# An antibody Fv against the SANTA domain of kinetochore null protein 2

A phenylalanine on a strand, with methionines and charged side chains around it, marked this site on the SANTA domain of Caenorhabditis elegans kinetochore null protein 2. All structures and binding effects described here were computed, and none was tested experimentally.

Target: IRLNLWSMKFNATSFKLEGFVRNEEGTMMQKVCSEFICRRFTSTLLFDVSGRFFDLVGQIDREYQQKMGMPSRIIDEFSNGIPENWAD

Starting Fv: VH: EVQLVQSGAEVKKPGSSVKVSCKASGGTSTNSFISWVRQAPGQGLEWMGAIRPTDGVANYAQKFQGRVTITADESTSTAYMELSSLRSEDTAVYYCARGLRLFSALDYWGQGTLVTVSS VL: NFMLTQPHSVSESPGKTVTISCTRSSGSIDSGDVQWYQQRPGSAPTTVIYEDDFRPSGVPDRFSGSIDSSSNSASLTISGLKTEDEADYYCQSYDNEANEMVFGGGTKLTVL

Predicted complex (target, then binder):
Amino acid sequence: IRLNLWSMKFNATSFKLEGFVRNEEGTMMQKVCSEFICRRFTSTLLFDVSGRFFDLVGQIDREYQQKMGMPSRIIDEFSNGIPENWAD
Amino acid sequence: EVQLVQSGAEVKKPGSSVKVSCKASGGTSTNSFISWVRQAPGQGLEWMGAIRPTDGVANYAQKFQGRVTITADESTSTAYMELSSLRSEDTAVYYCARGLRLFSALDYWGQGTLVTVSS
Amino acid sequence: NFMLTQPHSVSESPGKTVTISCTRSSGSIDSGDVQWYQQRPGSAPTTVIYEDDFRPSGVPDRFSGSIDSSSNSASLTISGLKTEDEADYYCQSYDNEANEMVFGGGTKLTVL
Repeated sequence: IRLNLWSMKFNATSFKLEGFVRNEEGTMMQKVCSEFICRRFTSTLLFDVSGRFFDLVGQIDREYQQKMGMPSRIIDEFSNGIPENWAD
Repeated sequence: EVQLVQSGAEVKKPGSSVKVSCKASGGTSTNSFISWVRQAPGQGLEWMGAIRPTDGVANYAQKFQGRVTITADESTSTAYMELSSLRSEDTAVYYCARGLRLFSALDYWGQGTLVTVSS
Repeated sequence: NFMLTQPHSVSESPGKTVTISCTRSSGSIDSGDVQWYQQRPGSAPTTVIYEDDFRPSGVPDRFSGSIDSSSNSASLTISGLKTEDEADYYCQSYDNEANEMVFGGGTKLTVL
């Protein structure tokens, strides 16, 4: 799943991904939400507990993530993907 | 601060079309969507569709598919909603509203445009 | 496709607490974020709660939102009720299958 305008929702131990998938023509978008992420293959390739792969396209949706209360310094660390030390 | 200013009230005959404009100012987000929401007199809110002005990506409610066209001119920061084949039940206040992304909260609303469809 | 069902009207006295329900007819309330809007007569709606339980800047902390998964519903709670809270209130979520924003039918709050 190629996820555009992606953002994260954390709980105490993991996170879910949210974002948008374009149709084939690029004329509309579908919102897609992951289950909890259980594996990180690269900073942009993630796997959820339901068995789906997510390929993060572009940068994190900074404005939305800020509105959800994430500090700017944390958003900077995730700007281009999920760092290896994301649990920290 | 984001402000949305809509075009003025219109009186239309059945079978005609209406095009309502929504000019945004003070906006800073390239990923924002402009939604169109209508409200018939004494009735609730009804989502019609939305557009992202920066690339023209648009989503429509199935009820209005084929009758509504939502467009935007990024150079003027203006979104447009055109509703065709007007009927008396299309009489409503038409709002534009901004969300930071598709389906998010509509955090800024235009003043509304009353469209009256009468013979 | 689902509907969001709200009571037509609720009323309560100044200083008391009121809760407005928003029940999802099919699928889980947890699968979409819930927003709440206030609309005073003759005015455009304004957001009072977004993403289930967040308040926009400038909205009093006596407004709160919650989700009850067991009843498949969202709630808007207004404590310390004031006469200026008299308005119509709408919940809103999204239908992922239909790819549409969905509004509840609205609730008229009367403060007596």

Numbering runs sequentially along each chain, without an antibody scheme. Binder residues carry VH or VL, and all others belong to the target. Each candidate was compared with the parent sequence, the best design up to that point.

## The charged surface around Phe20

The first candidate was VH R101V + VL D33Q. VH Arg101 had lain against Phe20 and Tyr64, hydrogen-bonded to Ser7 and formed salt bridges with Glu18 and Asp61, while VL Asp33 had paired with Lys9 and Lys31. Incorporating both substitutions was predicted to reduce affinity sharply. No reliable binding pose emerged, plausibly because two charges complementary to the site had vanished together.

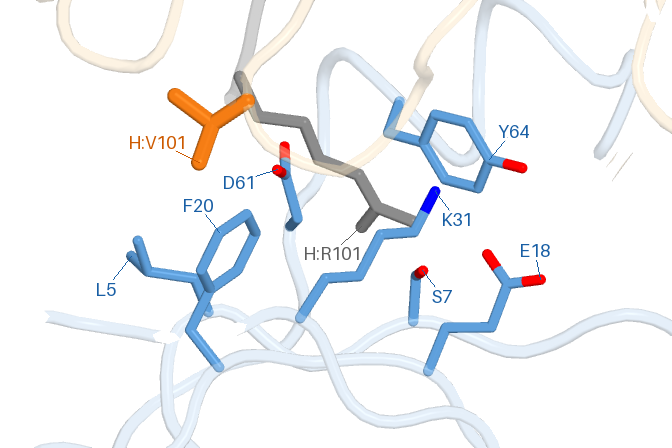
VH R101V is shown near Glu18, Phe20, Asp61 and Tyr64, with the old side chain gray, the new one orange and target residues blue. Dashes in these pictures mark polar contacts in a single prediction; only those that persist from model to model count as bonds in the text.

## Arg22 and the stretch from Thr27 to Gln30

VH S29N + VH V57S replaced a serine hydrogen-bonded to Glu63 and a valine resting on Met28 and Met29. Following these substitutions, the modeled complex showed essentially unchanged binding. VH Asn29 kept the bond, while VH Ser57 left Met28 and bonded to Arg22, perhaps an even exchange. The parent sequence was retained.

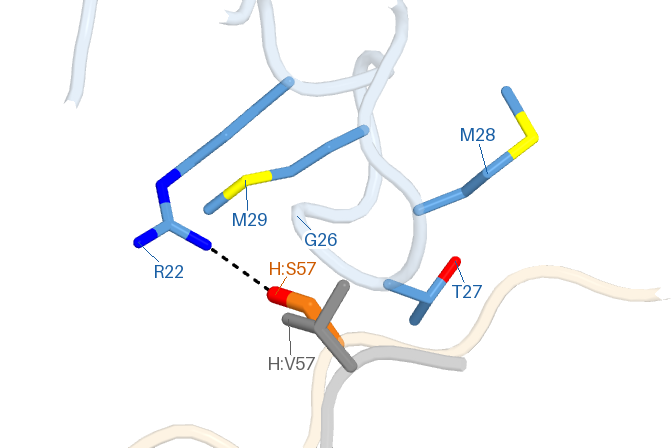
VH V57S is shown beside Arg22, Met28 and Met29.

VH D55E + VH N59W altered a salt bridge to Arg22 and a hydrogen bond to the Met29 backbone. Due to this pair, the predicted interaction was severely undermined. The complex had no dependable pose, so it could only be inferred that the longer acid or the bulky indole fitted poorly.

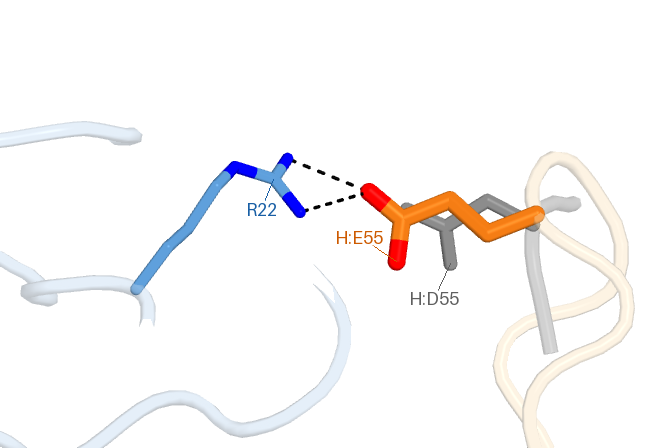
VH D55E is shown with Arg22.

In VH A58T + VL N96S, the alanine had bonded backbone to backbone with Thr27, and the asparagine had held Gln30 through both backbone and side chain. Incorporating them was predicted to boost affinity, and this candidate became the parent sequence. Both backbone bonds survived and the side-chain bond disappeared, so the contacts did not explain the gain.

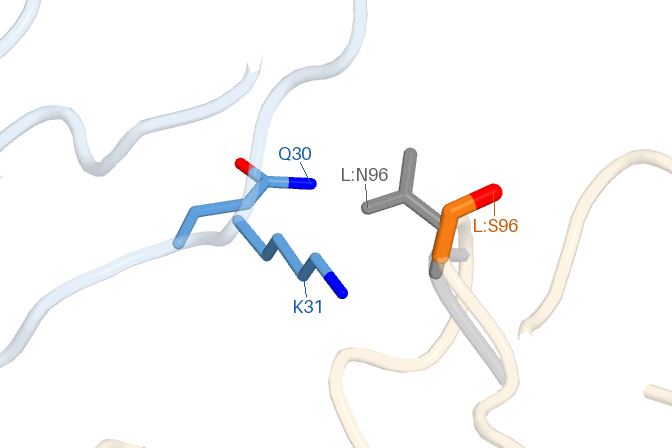
VL N96S is shown beside Gln30 and Lys31.

## The helix at Lys67 and Met68, and the strand at Met29

VL F54K replaced a ring that lay against Met68. Following the substitution, the modeled complex showed impaired binding. The lysine scarcely reached Met68, and VH Asp107 lost its salt bridge to Lys67. A cation probably suited this nonpolar contact poorly, although shifts elsewhere may have contributed.

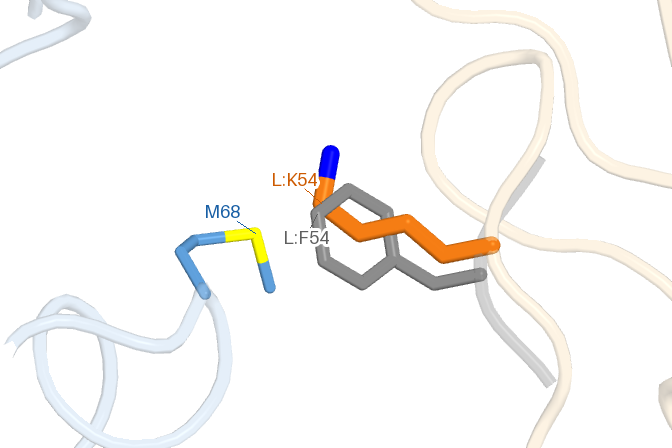
VL F54K is shown with Met68.

VH N59V + VL S96H changed the asparagine bonded to the Met29 backbone and the serine whose backbone held Gln30. Due to these substitutions, the computed interaction was greatly weakened, and no credible pose remained. Valine, like the earlier tryptophan, lacked the asparagine amide, a possible common cause, though neither was tried alone.

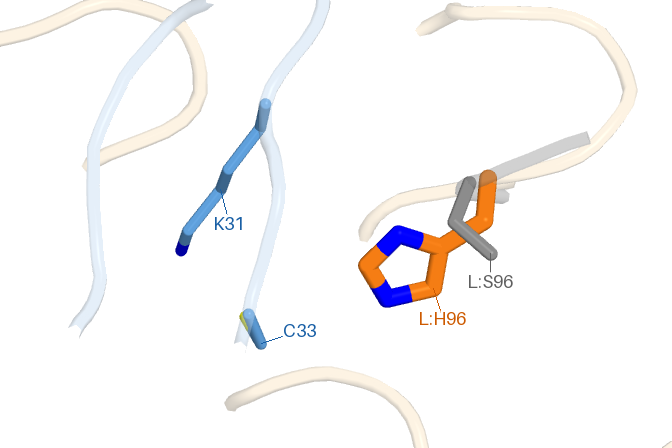
VL S96H is shown near Lys31 and Cys33.

VH R52L + VH D107Y removed an arginine that touched Met29 near the like-charged Arg22, and an aspartate paired with Lys67. Incorporating both was predicted to reduce affinity. VH Leu52 found no lasting contact, and VH Tyr107 merely leaned on Lys67. Lost charge pairing and packing may have outweighed any relief from repulsion.

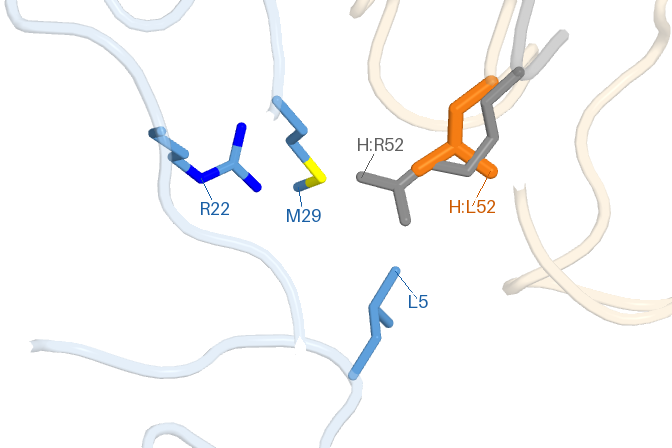
VH R52L is shown among Leu5, Arg22 and Met29.

## Lys9, Lys31 and their neighbors

VH L102I + VL D33R changed a leucine seated on Phe20 and Met29 and the aspartate bridging Lys9 and Lys31. Following these substitutions, predicted binding was severely impaired. No trustworthy pose was found. An arginine facing two lysines was probably repelled, though the branching of isoleucine could also have disturbed packing.

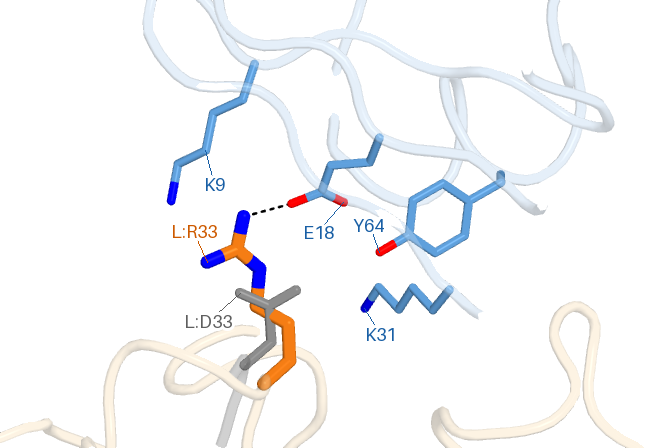
VL D33R is shown with Lys9, Glu18 and Lys31.

VH T58M + VL D33H altered the same aspartate, together with the threonine whose backbone met Thr27. Due to this pair, the modeled interaction was undermined. VH Met58 preserved the backbone bond, while VL His33 hydrogen-bonded to Lys9 and Glu18 but formed no salt bridges. Neutral bonds seemed an incomplete replacement for negative charge.

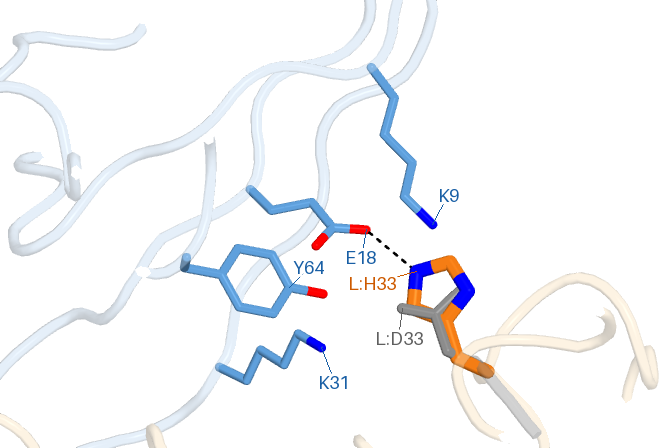
VL D33H is shown with Lys9, Glu18 and Lys31.

VH R52Q + VL G32E replaced the arginine on Met29, near Arg22, and a glycine with no stable target contact. Incorporating them was predicted to raise affinity, and both were carried forward. VH Gln52 only grazed Leu5 and Met29, while VL Glu32 formed a salt bridge with Lys31. Removing a cation and adding an anion both plausibly suited these basic residues, but their contributions could not be separated.

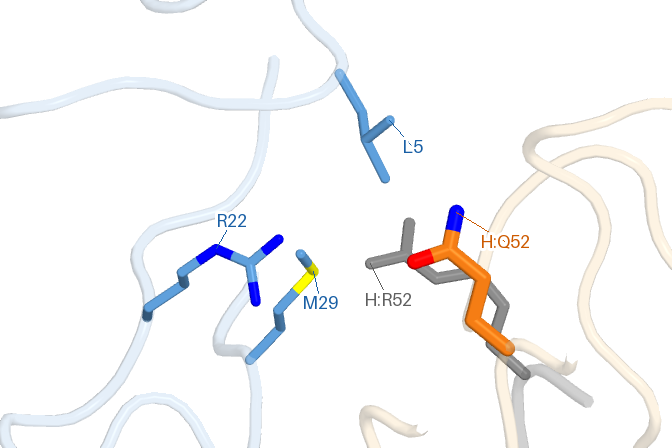
VH R52Q is shown among Leu5, Arg22 and Met29.

VH T58A + VL Y94S restored alanine opposite Thr27 and removed a tyrosine that lay along Lys31 and bonded to its backbone. Following these substitutions, the modeled complex showed much poorer binding. The Thr27 bond persisted, but VL Ser94 hardly reached Lys31. Loss of the tyrosine was the likelier cause, although the reversion may have added to it.

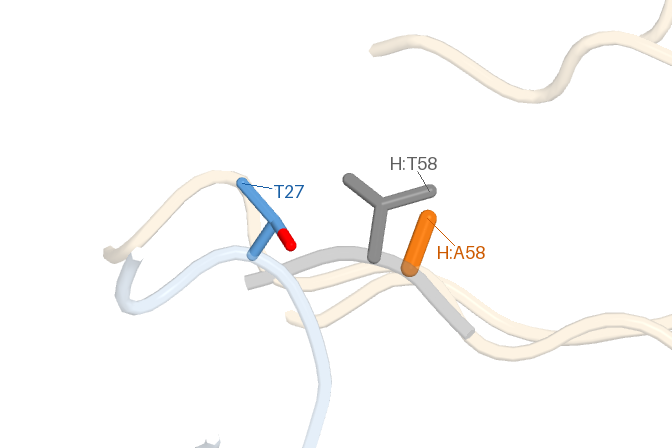
VH T58A is shown with Thr27.

## Leu5 and the surrounding binder loops

In VH N31W + VH V57N, the asparagine had touched Leu5 and bonded to Asp61, and the valine had covered Met28 and Met29. Due to this pair, the predicted interaction was strongly undermined. VH Trp31 pressed on Leu5 and Asp61 without the bond, while VH Asn57 left Met28 and bonded to Arg22. Serine had made a similar exchange without evident cost, which cast suspicion on the tryptophan.

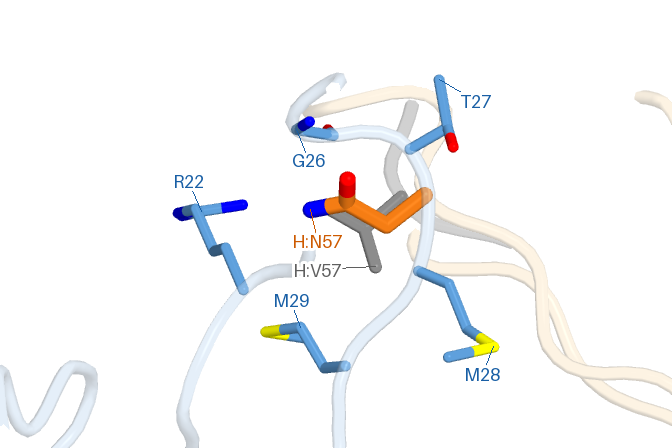
VH V57N is shown beside Arg22, Thr27, Met28 and Met29.

VL D30E lengthened an acid that had no persistent target contact. Incorporating it was predicted to leave affinity about the same, and it was not kept. The glutamate also stayed clear of the target, probably explaining the tolerance, even though VL Phe54 lost contact with Met68.

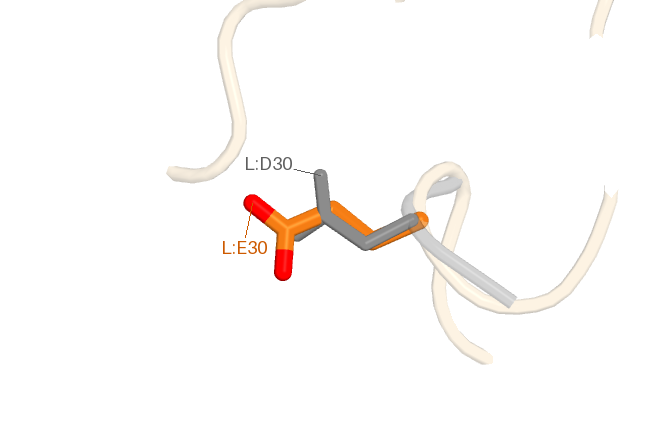
VL D30E is shown with no target residue close enough to draw.

VH S104G removed a CDR-H3 side chain that likewise lacked a regular partner. Following the substitution, the modeled complex showed improved binding, and this candidate became the parent sequence. No new contact explained the gain. Glycine may have let the loop adopt a more comfortable backbone conformation.

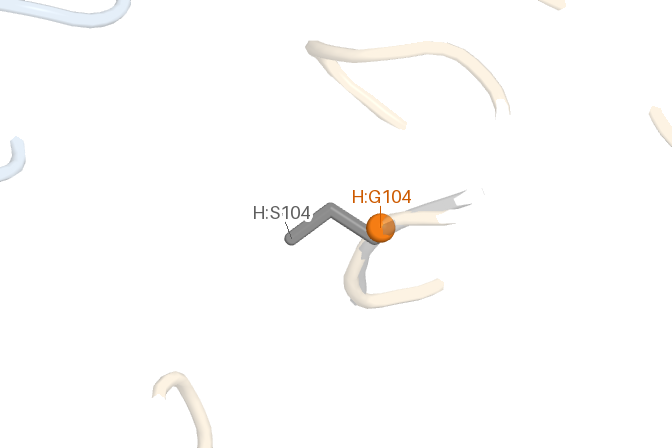
VH S104G is shown with no target residue in drawing range.

VH F33W + VH Q52R enlarged a ring resting on Leu5 and restored arginine where glutamine had skimmed Leu5 and Met29. Due to these substitutions, the computed interaction was weakened. VH Trp33 met Met29 instead, and VH Arg52 touched Leu5 while again approaching Arg22. Renewed repulsion was one plausible contributor.

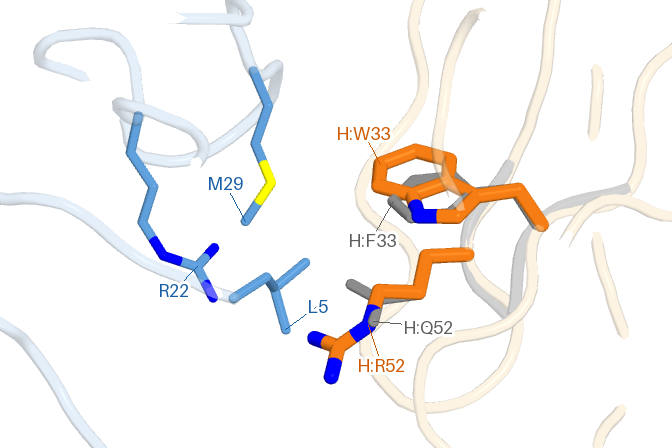
VH F33W + VH Q52R is shown among Leu5, Arg22 and Met29.

VH F33Y + VL Y94Q changed the ring on Leu5 and the tyrosine holding Lys31. Incorporating both was predicted to lower affinity greatly, and no convincing pose resulted. This second setback on replacing VL Tyr94 suggested that its ring mattered, without clearing the added hydroxyl of VH Tyr33.

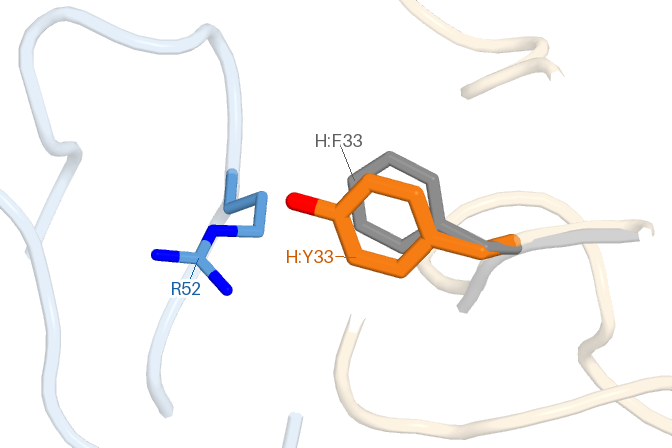
VH F33Y is shown near the target's Arg52, with the old binder laid onto the new pose.

## The helical face from Glu63 to Met68

VH Q52F + VL F54M replaced the glutamine at the edge of Leu5 and Met29 and the ring on Met68. Following these substitutions, predicted binding was impaired. VH Phe52 settled against Leu5 and Met29, but VL Met54 made no sustained contact, and VL Asp33 and VL Glu51 lost their salt bridges to Lys9. The added packing apparently failed to repay those losses.

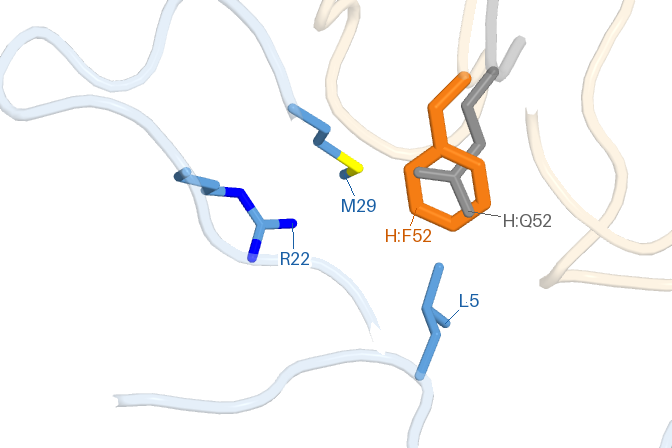
VH Q52F is shown among Leu5, Arg22 and Met29.

VH L100K + VL F54Y changed a leucine lying across Glu63 and Lys67, along with the ring on Met68. Due to this pair, the modeled interaction was severely undermined. VH Lys100 kept the packing and added a salt bridge to Glu63, and VL Tyr54 still touched Met68, so the contacts did not explain the loss. Partly burying polar groups may have been costly.

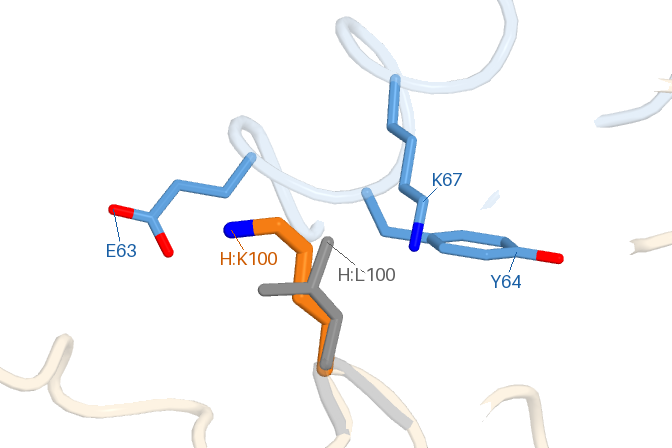
VH L100K is shown against Glu63, Tyr64 and Lys67.

## The whole interface

The best design carried VH R52Q + VH A58T + VH S104G + VL G32E + VL N96S. It was predicted to bind far better than the starting Fv, with a confidently modeled interface.

Final Fv: VH: EVQLVQSGAEVKKPGSSVKVSCKASGGTSTNSFISWVRQAPGQGLEWMGAIQPTDGVTNYAQKFQGRVTITADESTSTAYMELSSLRSEDTAVYYCARGLRLFGALDYWGQGTLVTVSS VL: NFMLTQPHSVSESPGKTVTISCTRSSGSIDSEDVQWYQQRPGSAPTTVIYEDDFRPSGVPDRFSGSIDSSSNSASLTISGLKTEDEADYYCQSYDSEANEMVFGGGTKLTVL

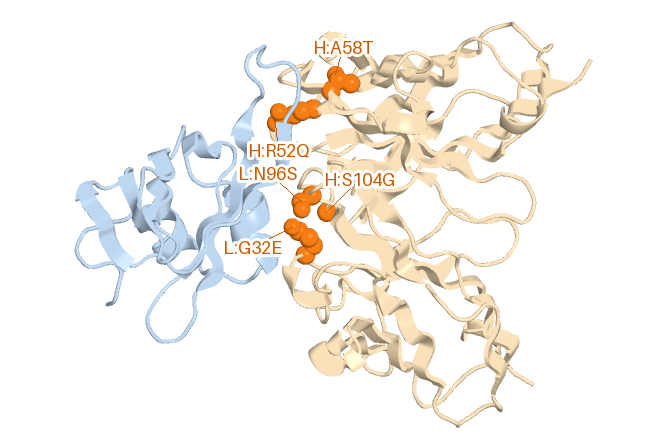
The final complex is shown with the target pale blue, the binder pale orange and side chains that differ from the start as orange spheres.

The predictions favored an arginine at VH 101, reaching Glu18 and Asp61 across Phe20 and Tyr64, flanked by leucines at VH 100 and VH 102. They favored acids at VL 32, VL 33 and VL 51 facing Lys9 and Lys31, with VL Tyr94 alongside Lys31. Phenylalanines at VH 33 and VL 54 suited Leu5 and Met68. Near Arg22, the preferred combination was VH Asp55 with a neutral VH Gln52. VH Thr58, VH Asn59 and VL Ser96 hydrogen-bonded along Thr27 to Gln30, and glycine was preferred to serine at VH 104.

The computed results argued against adding positive charge near the target's basic residues or Met68, shrinking VL Tyr94, or placing tryptophan at VH 31, VH 33 or VH 59. Most of these preferences came from paired substitutions and remained inferences for any single position.